User: The target is the CSON010336 protein of Culicoides sonorensis.

Target sequence: MPSDLEIEEIHNLLSRHRIQIGKDIEAHLLGLLVKKNVLTLDDEEFVSNGLTIDDKCNRLIEIISKNGYDKFQEFCYSIESEFTKLITDLINDGLNCSKLN

Starting nanobody, numbered sequentially along the chain: QVQLVESGGGLVQAGGSLRLSCAASGFTFSSGYTHWYRQAPGKEREWVAAIIGRSGITHYADSVKGRFTISRDNAKNTVYLQMNSLKPEDTAVYYCNVKLINRRRGLANYWGQGTQVTVSA

Backbone model:
């Protein structure tokens, strides 16, 4: 079960990249996430029903972050081949997320 | 225990080539996100290249694109940086870095000690 710190860390990381996430949502990110079983069809509908790109980003970020590093890892693996700008940005930003090492 | 050891640095004339190696123990490169960084004296460390997780897709900083190639040999558990058409501005200490997503520890971040590359005019 993820800690509040773990959830907050992932949420903050994803939030720093909301512009790129928004662009990728407008492309085909949500469909890919359903195909890879990161999102359910209900999740995809919930995110898609956001009134603005910013609202859609917030909804996606909440879904990915709430289940901690397990869900975040699934997300990262799913986007590696098709959303390379996003994965590169997330991983490079994550340098400060492992200060416990 | 994760360890990263870089090698292959040295002195080379402009236009020359070097191949850097990063040998790992304590994990396999096929499970991690591996980067090369470099740091010239008096400058901030800058990102150079990446080879991504399980997919093995590669990315490069604009300053090295077309000249440098990152690759991975899973059998030797080693990542390489082939550096061609070297320029004096490529002079730096080159660092291998691995980021892991670990279910128990979150994002883990490991650095090697660095290897010096010097490119003379």
């Amino acid at each position: 079960m993820p800690s509040d710190l773990e959830i907050e860390e992932i949420h903050n990381l994803l939030s720093r990249h909301r512009i790129q996430i928004g662009k990728d949502i407008e492309a085909h990110l949500l469909g890919l996430l359903v195909k890879k079983n990161v999102l359910t069809l209900d999740d995809e509908e919930f995110v898609s029903n956001g009134l603005t790109i910013d609202d859609k980003c917030n909804r996606l970020i909440e879904i990915i972050s709430k289940n901690g590093y397990d869900k975040f890892q699934e997300f990262c693996y799913s986007i590696e081949s098709e959303f390379t700008k996003l994965i590169t940005d997330l991983i490079n930003d994550g340098l400060n997320c492992s200060k416990l090492n | 225990q994760v360890q990263l050891v870089e090698s292959g640095g040295g002195l080379v004339q402009a236009g020359g080539s070097l191949r850097l190696s990063c040998a790992a123990s304590g994990f396999t490169f096929s499970s991690g996100y591996t980067h090369w960084y470099r740091q010239a004296p008096g400058k901030e460390r800058e990102w150079v290249a990446a080879i991504i997780g399980r997919s093995g897709i590669t990315h490069y900083a604009d300053s090295v694109k077309g000249r440098f190639t990152i690759s991975r040999d899973n059998a030797k558990n080693t990542v390489y940086l082939q550096m061609n058409s070297l320029k004096p501005e490529d002079t730096a200490v080159y660092y291998c870095n691995v980021k892991l997503i670990n279910r128990r520890r979150g994002l883990a971040n490991y650095w090697g000690q660095g290897t010096q590359v010097t490119v003379s005019a």

Reply: All structures here are computed, and so is every verdict on whether a change helps, harms or preserves binding; none is measured.

User: Is the N97Q candidate predicted to bind more tightly than the starting design?

Reply: No, less tightly. The binder's Asn97, in CDR3, only grazes the target's Leu95, and with glutamine no reliable pose emerges. The longer amide may fit poorly, though so faint a contact explains little. The starting design remains the template, the best so far on which changes are made.

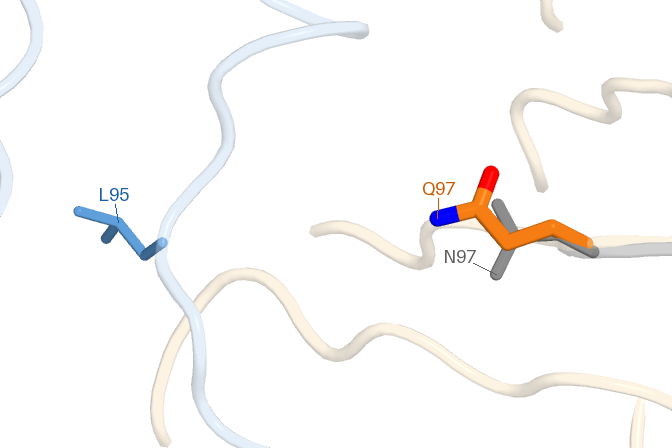
N97Q near the target's Leu95, with the old side chain gray, the new one orange and target residues blue. These views use one predicted model apiece and draw its polar contacts as dashes; the discussion ignores those that don't recur across predictions.

User: Is S31D/K99F/N109H predicted to strengthen or weaken binding?

Reply: To strengthen it greatly, and this becomes the template. In CDR3, Phe99 lies against the target's Ile91, where lysine reached both Ile91 and Leu95. His109 hydrogen-bonds to the Ile91 backbone and rests on Leu95, which asparagine merely brushed. In CDR1, Asp31 loses serine's faint touch on the target's Tyr77.

The pose shifts, bringing the binder's Tyr37 and Trp111 onto Leu95 and taking its Tyr33 off Tyr77. Rings plausibly suit this nonpolar patch, but no single change can be credited.

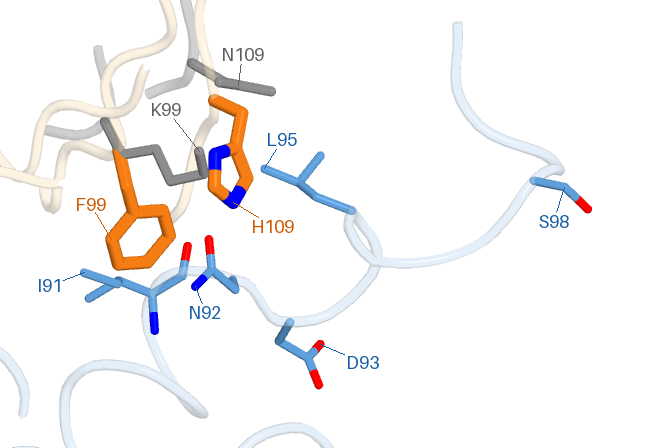
N109H and K99F with the target's Ile91, Asn92, Asp93, Leu95 and Ser98.

User: Should Y33H/G106I be considered a gain-of-binding candidate?

Reply: No, it is predicted to lose a great deal of binding. The binder's Tyr33, in CDR1, hydrogen-bonds to the target's Glu80 and packs against Glu80, Ile87 and Ile91, while Gly106 in CDR3 skims the target's Tyr69. The candidate has no dependable pose. Either the shorter ring or the added bulk could be responsible.

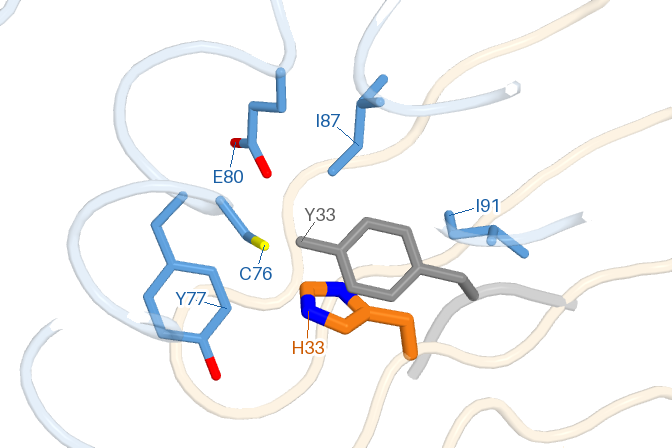
Y33H with the target's Cys76, Tyr77, Glu80, Ile87 and Ile91.

User: Does F99K/N102M/H109N reduce the predicted affinity?

Reply: Yes, it seems to decrease. Lys99 reaches the target's Ile91 and Leu95 again, and Asn109 keeps Leu95 but lacks histidine's bond to the Ile91 backbone. Met102, like asparagine, only grazes the target's Tyr69. The pose moves, and despite new contacts elsewhere, the binder's His35 leaves Ile91 and Asn92, and its Tyr37 leaves Leu95. This suggests value in the Phe99 and His109 pair, although Met102 clouds the comparison.

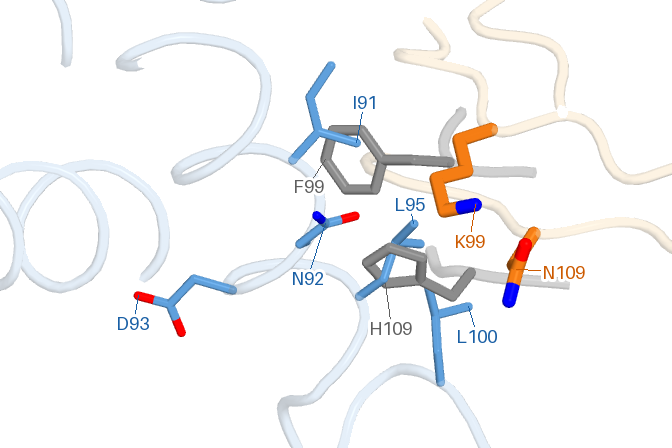
H109N and F99K with the target's Ile91, Asn92, Asp93, Leu95 and Leu100.

User: Is the G106M candidate expected to bind more tightly than the template?

Reply: No, far less tightly. Methionine adds just a faint touch on the target's Glu9 to glycine's on Tyr69. The pose shifts, breaking hydrogen bonds from the binder's His35 to the target's Asn92 and from its Ser55 backbone to Glu80. The loop may need glycine's small size or backbone freedom.

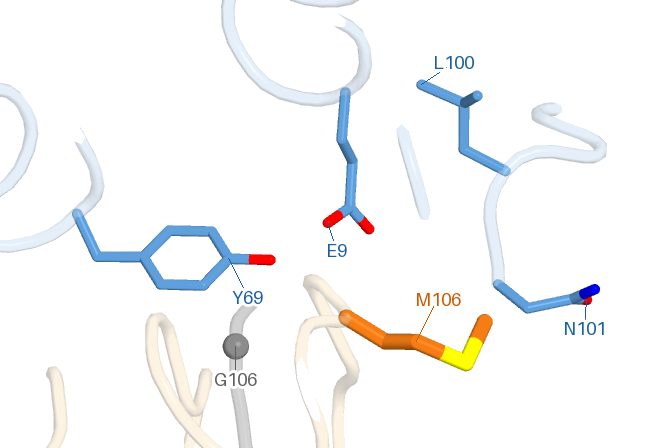
G106M with the target's Glu9, Tyr69, Leu100 and Asn101.

User: Is G106I alone predicted to strengthen or weaken binding?

Reply: To weaken it sharply. Glycine's light contact with the target's Tyr69 gives way to no credible pose, again suggesting that this spot tolerates bulk poorly. Isoleucine is enough to account for the Y33H/G106I result, so the effect of the binder's His33 stays unknown.

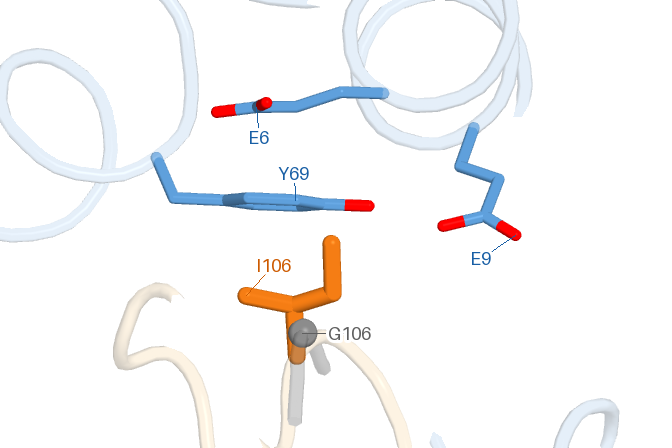
G106I with the target's Glu6, Glu9 and Tyr69.

User: Should L107R be considered a gain-of-binding candidate?

Reply: No, the predicted loss is large. The binder's Leu107, in CDR3, nestles among the target's Glu9, Ile10, Tyr69 and Phe72, and with arginine the complex has no reliable pose. This largely nonpolar pocket probably suits a compact hydrophobe better than a long, charged chain, even with Glu9 nearby.

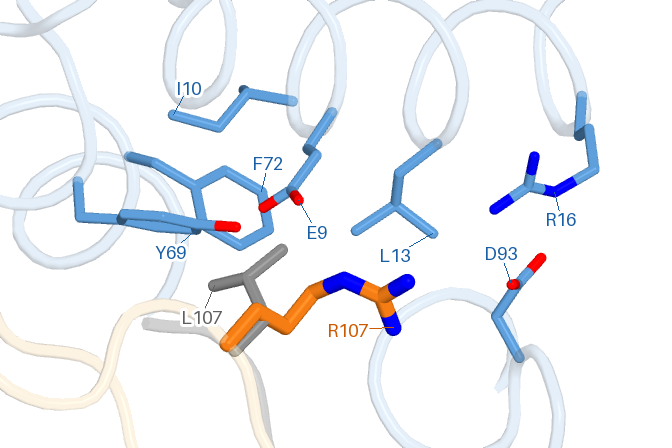
L107R with the target's Glu9, Ile10, Leu13, Arg16, Tyr69, Phe72 and Asp93.

User: Does N102G/R105W reduce the predicted affinity?

Reply: No, it seems to increase, and both CDR3 changes enter the template. Gly102 skims the target's Tyr69 as asparagine did, and neither arginine nor tryptophan at 105 holds a lasting contact. The binder's Ile101 even loses its backbone bond to the target's Gln73. The contacts don't explain the gain; a change in loop shape is one possibility.

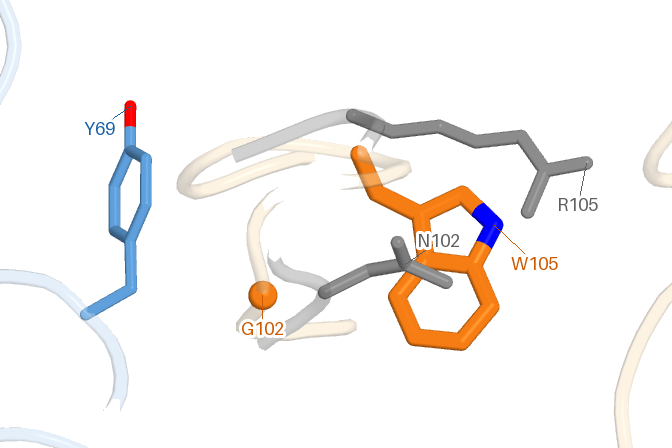
N102G and R105W with the target's Tyr69.

User: Is the G53D/L107P candidate predicted to bind more tightly than the template?

Reply: No, far less tightly. Leu107 now packs against the target's Glu9, Ile10, Leu13, Tyr69 and Phe72, but proline keeps only Tyr69, and the pose shifts. In CDR2, Asp53 loses glycine's slight touch on the target's Glu80. An underfilled pocket is a likely cause, though an acid placed near Glu80 could contribute.

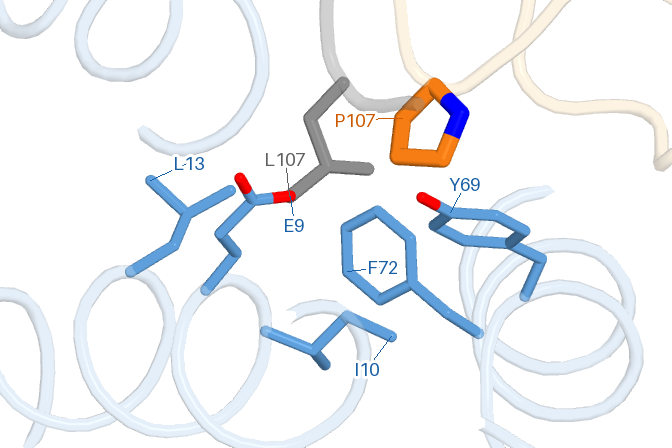
L107P with the target's Glu9, Ile10, Leu13, Tyr69 and Phe72.

User: Is S55R predicted to strengthen or weaken binding?

Reply: To weaken it. The binder's Ser55, in CDR2, hydrogen-bonds to the target's Glu80 through both side chain and backbone. Arginine gives up those bonds and ends up near the target's Lys36, where like charges may repel. The binder's His35 also loses its bond to Asn92, and its Arg54 comes off Tyr77.

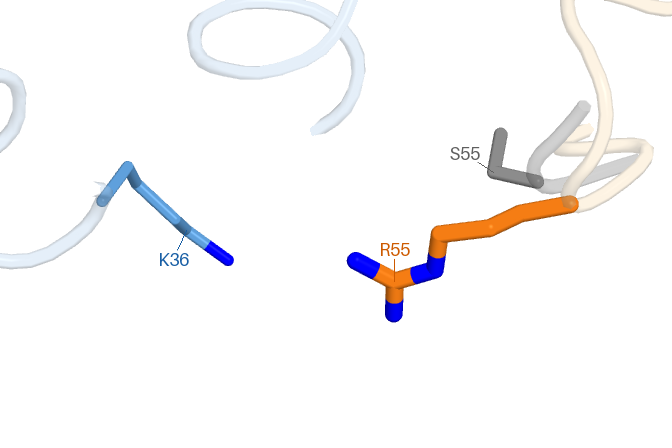
S55R near the target's Lys36, with the old binder laid onto the new pose.

User: Should Y33R/N97Y be considered a gain-of-binding candidate?

Reply: No, it is predicted to lose binding heavily, with no trustworthy pose. Arginine could in principle pair with the target's Glu80, but it removes the Tyr33 ring that covers Ile87 and Ile91. Tyrosine adds bulk at 97, where asparagine just brushed the target's Leu95. Either change could be at fault.

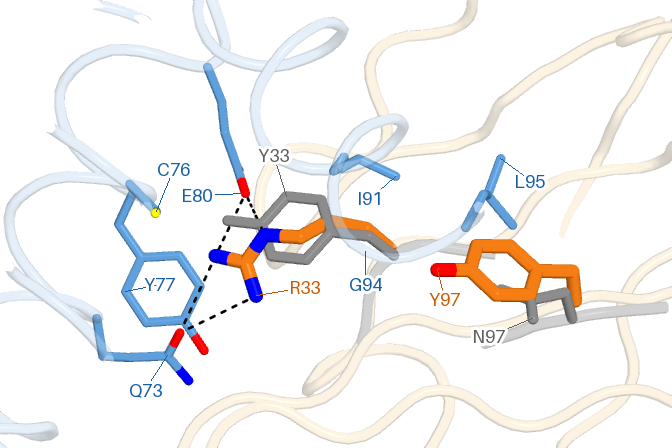
Y33R and N97Y with the target's Gln73, Cys76, Tyr77, Glu80, Ile91, Gly94 and Leu95.

User: Does Y33P/R54I/I101R reduce the predicted affinity?

Reply: Yes, it seems to fall steeply, and no pose is convincing. In the template, Tyr33 bonds to the target's Glu80, Arg54 in CDR2 leans on Tyr77, and Ile101 in CDR3 rests on Phe72 and Gln73. Proline cannot donate that bond, isoleucine shortens the reach at 54, and arginine brings charge to a nonpolar contact. Their effects cannot be separated.

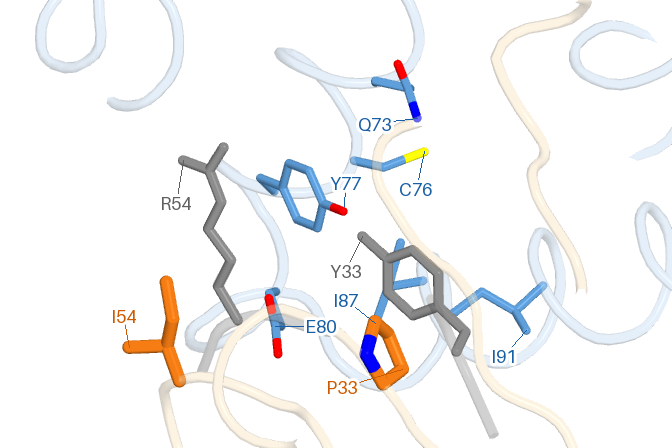
Y33P and R54I with the target's Gln73, Cys76, Tyr77, Glu80, Ile87 and Ile91.

User: Is the Y33M candidate expected to bind more tightly than the template?

Reply: No, far less tightly. Methionine keeps the target's Ile87 and Ile91 and adds Cys76 and Tyr77, but loses both the packing and the hydrogen bond with Glu80. The binder's Asp31 gains a backbone bond to Tyr77, while its His35 loses Asn92 and its Arg54 loses Tyr77. Nonpolar packing alone apparently cannot replace tyrosine's ring and hydroxyl.

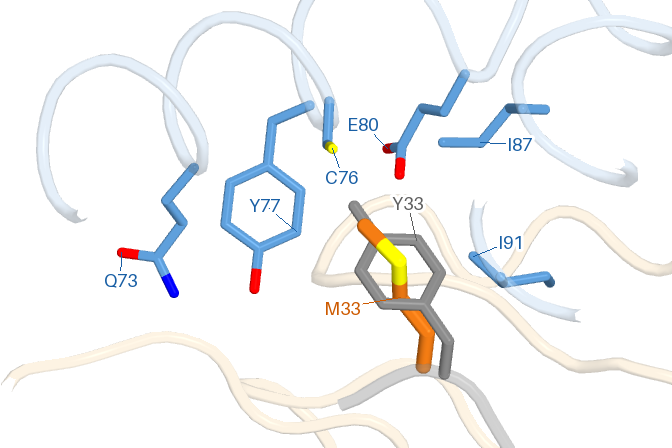
Y33M with the target's Gln73, Cys76, Tyr77, Glu80, Ile87 and Ile91.

User: Is Y33W/R104E/H109N predicted to strengthen or weaken binding?

Reply: To weaken it. Trp33 still bonds to the target's Glu80 and covers Ile91, but packs against Cys76 and Tyr77 in place of Glu80 and Ile87. Asn109 keeps Leu95, leaves Gly94 and trades the bond to the Ile91 backbone for one to Ser98. Position 104 in CDR3 has no stable contact either way.

The pose shifts, separating the binder's His35 from Asn92 and its His59 from Thr84. Keeping a bond to Glu80 evidently does not suffice here, though no one change can be blamed.

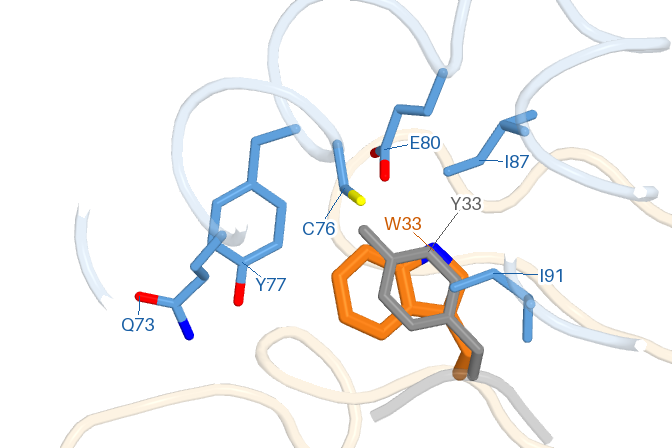
Y33W with the target's Gln73, Cys76, Tyr77, Glu80, Ile87 and Ile91.

User: Should I57L/L107W be considered a gain-of-binding candidate?

Reply: No, a large loss is predicted. Leu57 in CDR2 rests on the target's Ser81 as isoleucine did. Trp107 keeps Leu13, Tyr69 and Phe72 but exchanges Glu9 and Ile10 for Gly94 and Cys97. The shifted pose gains backbone bonds elsewhere and loses the bond from the binder's His35 to Asn92. Tryptophan may be too big for leucine's pocket, although it is not tested alone.

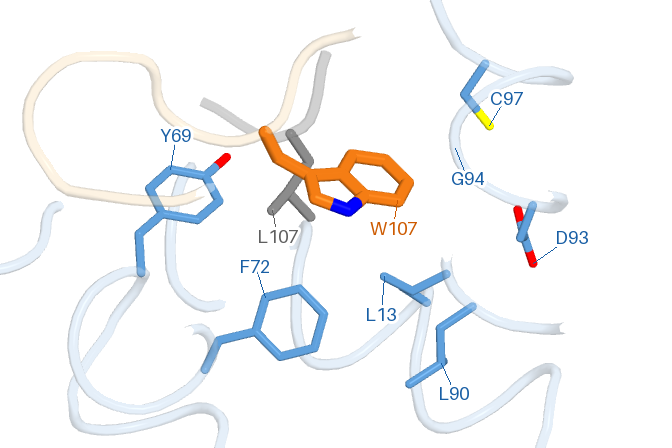
L107W with the target's Leu13, Tyr69, Phe72, Leu90, Asp93, Gly94 and Cys97.

User: Does I52A reduce the predicted affinity?

Reply: No, it seems to increase greatly, and this becomes the template. The binder's Ile52, in CDR2, presses on the target's Glu80, which alanine hardly reaches. However, the binder's framework Trp47 now packs against Thr88 and Asn92, and its Arg54 forms a salt bridge with Glu74. Removing bulk probably lets the surrounding surfaces settle together.

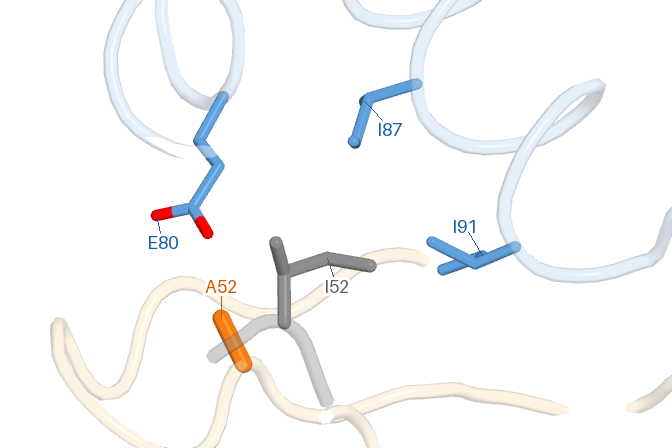
I52A with the target's Glu80, Ile87 and Ile91.

User: Is the R54K/N97H candidate predicted to bind more tightly than the template?

Reply: No, less tightly. Lys54 stays on the target's Tyr77 but loses the salt bridge to Glu74, perhaps for lack of arginine's reach. His97 loses the faint touch on Leu95. The binder's Tyr33 gains Cys76, but its His35 loses a bond to the Ile91 backbone, and its Leu107 loses Leu13 and a backbone bond to Glu9. Either change may contribute.

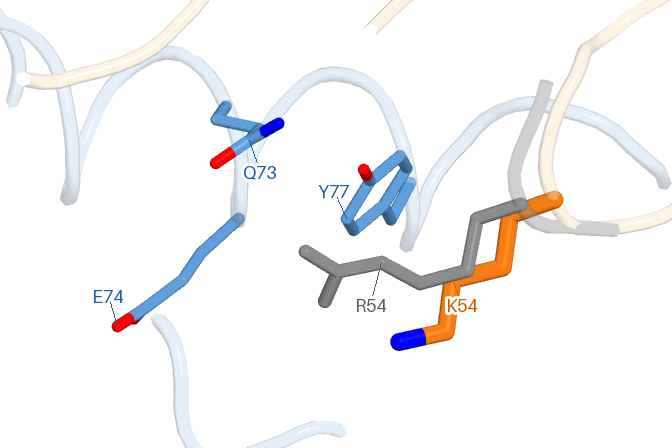
R54K with the target's Gln73, Glu74 and Tyr77.

User: Which design comes out best overall?

Reply: The one carrying S31D/I52A/K99F/N102G/R105W/N109H, which has a confidently modelled interface and is predicted to bind far better than the start.

Its sequence is: QVQLVESGGGLVQAGGSLRLSCAASGFTFSDGYTHWYRQAPGKEREWVAAIAGRSGITHYADSVKGRFTISRDNAKNTVYLQMNSLKPEDTAVYYCNVFLIGRRWGLAHYWGQGTQVTVSA

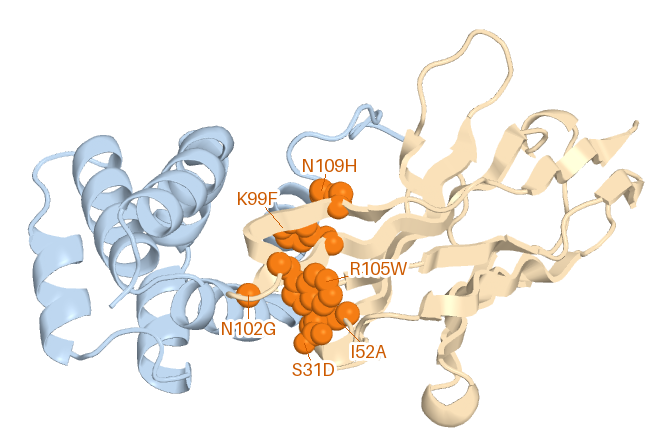
The whole final complex, with the target pale blue, the binder pale orange and side chains that differ from the start as orange spheres.

User: What does this target want from a binder?

Reply: The predictions favor a tyrosine at binder position 33, bonding to the target's Glu80 while covering Ile87 and Ile91. Nearby, they favor a small residue at 52, serine at 55 to bond with Glu80, and arginine at 54 to reach Glu74 and Tyr77.

Around the target's Ile91, Asn92 and Leu95, they favor rings: the binder's Phe99 and His109, supported by His35, Tyr37, Trp47 and Trp111. The pocket formed by the target's Glu9, Ile10, Leu13, Tyr69 and Phe72 appears to suit leucine at binder position 107, with glycine before it and Ile101 packing alongside. Gly102 and Trp105 help as a pair, for unclear reasons.

The predictions argue against bulk at 106, arginine at 55 or 107, and methionine at 33. Every candidate that replaces Tyr33 or Leu107, or enlarges Asn97, fares worse, though many carry other changes too.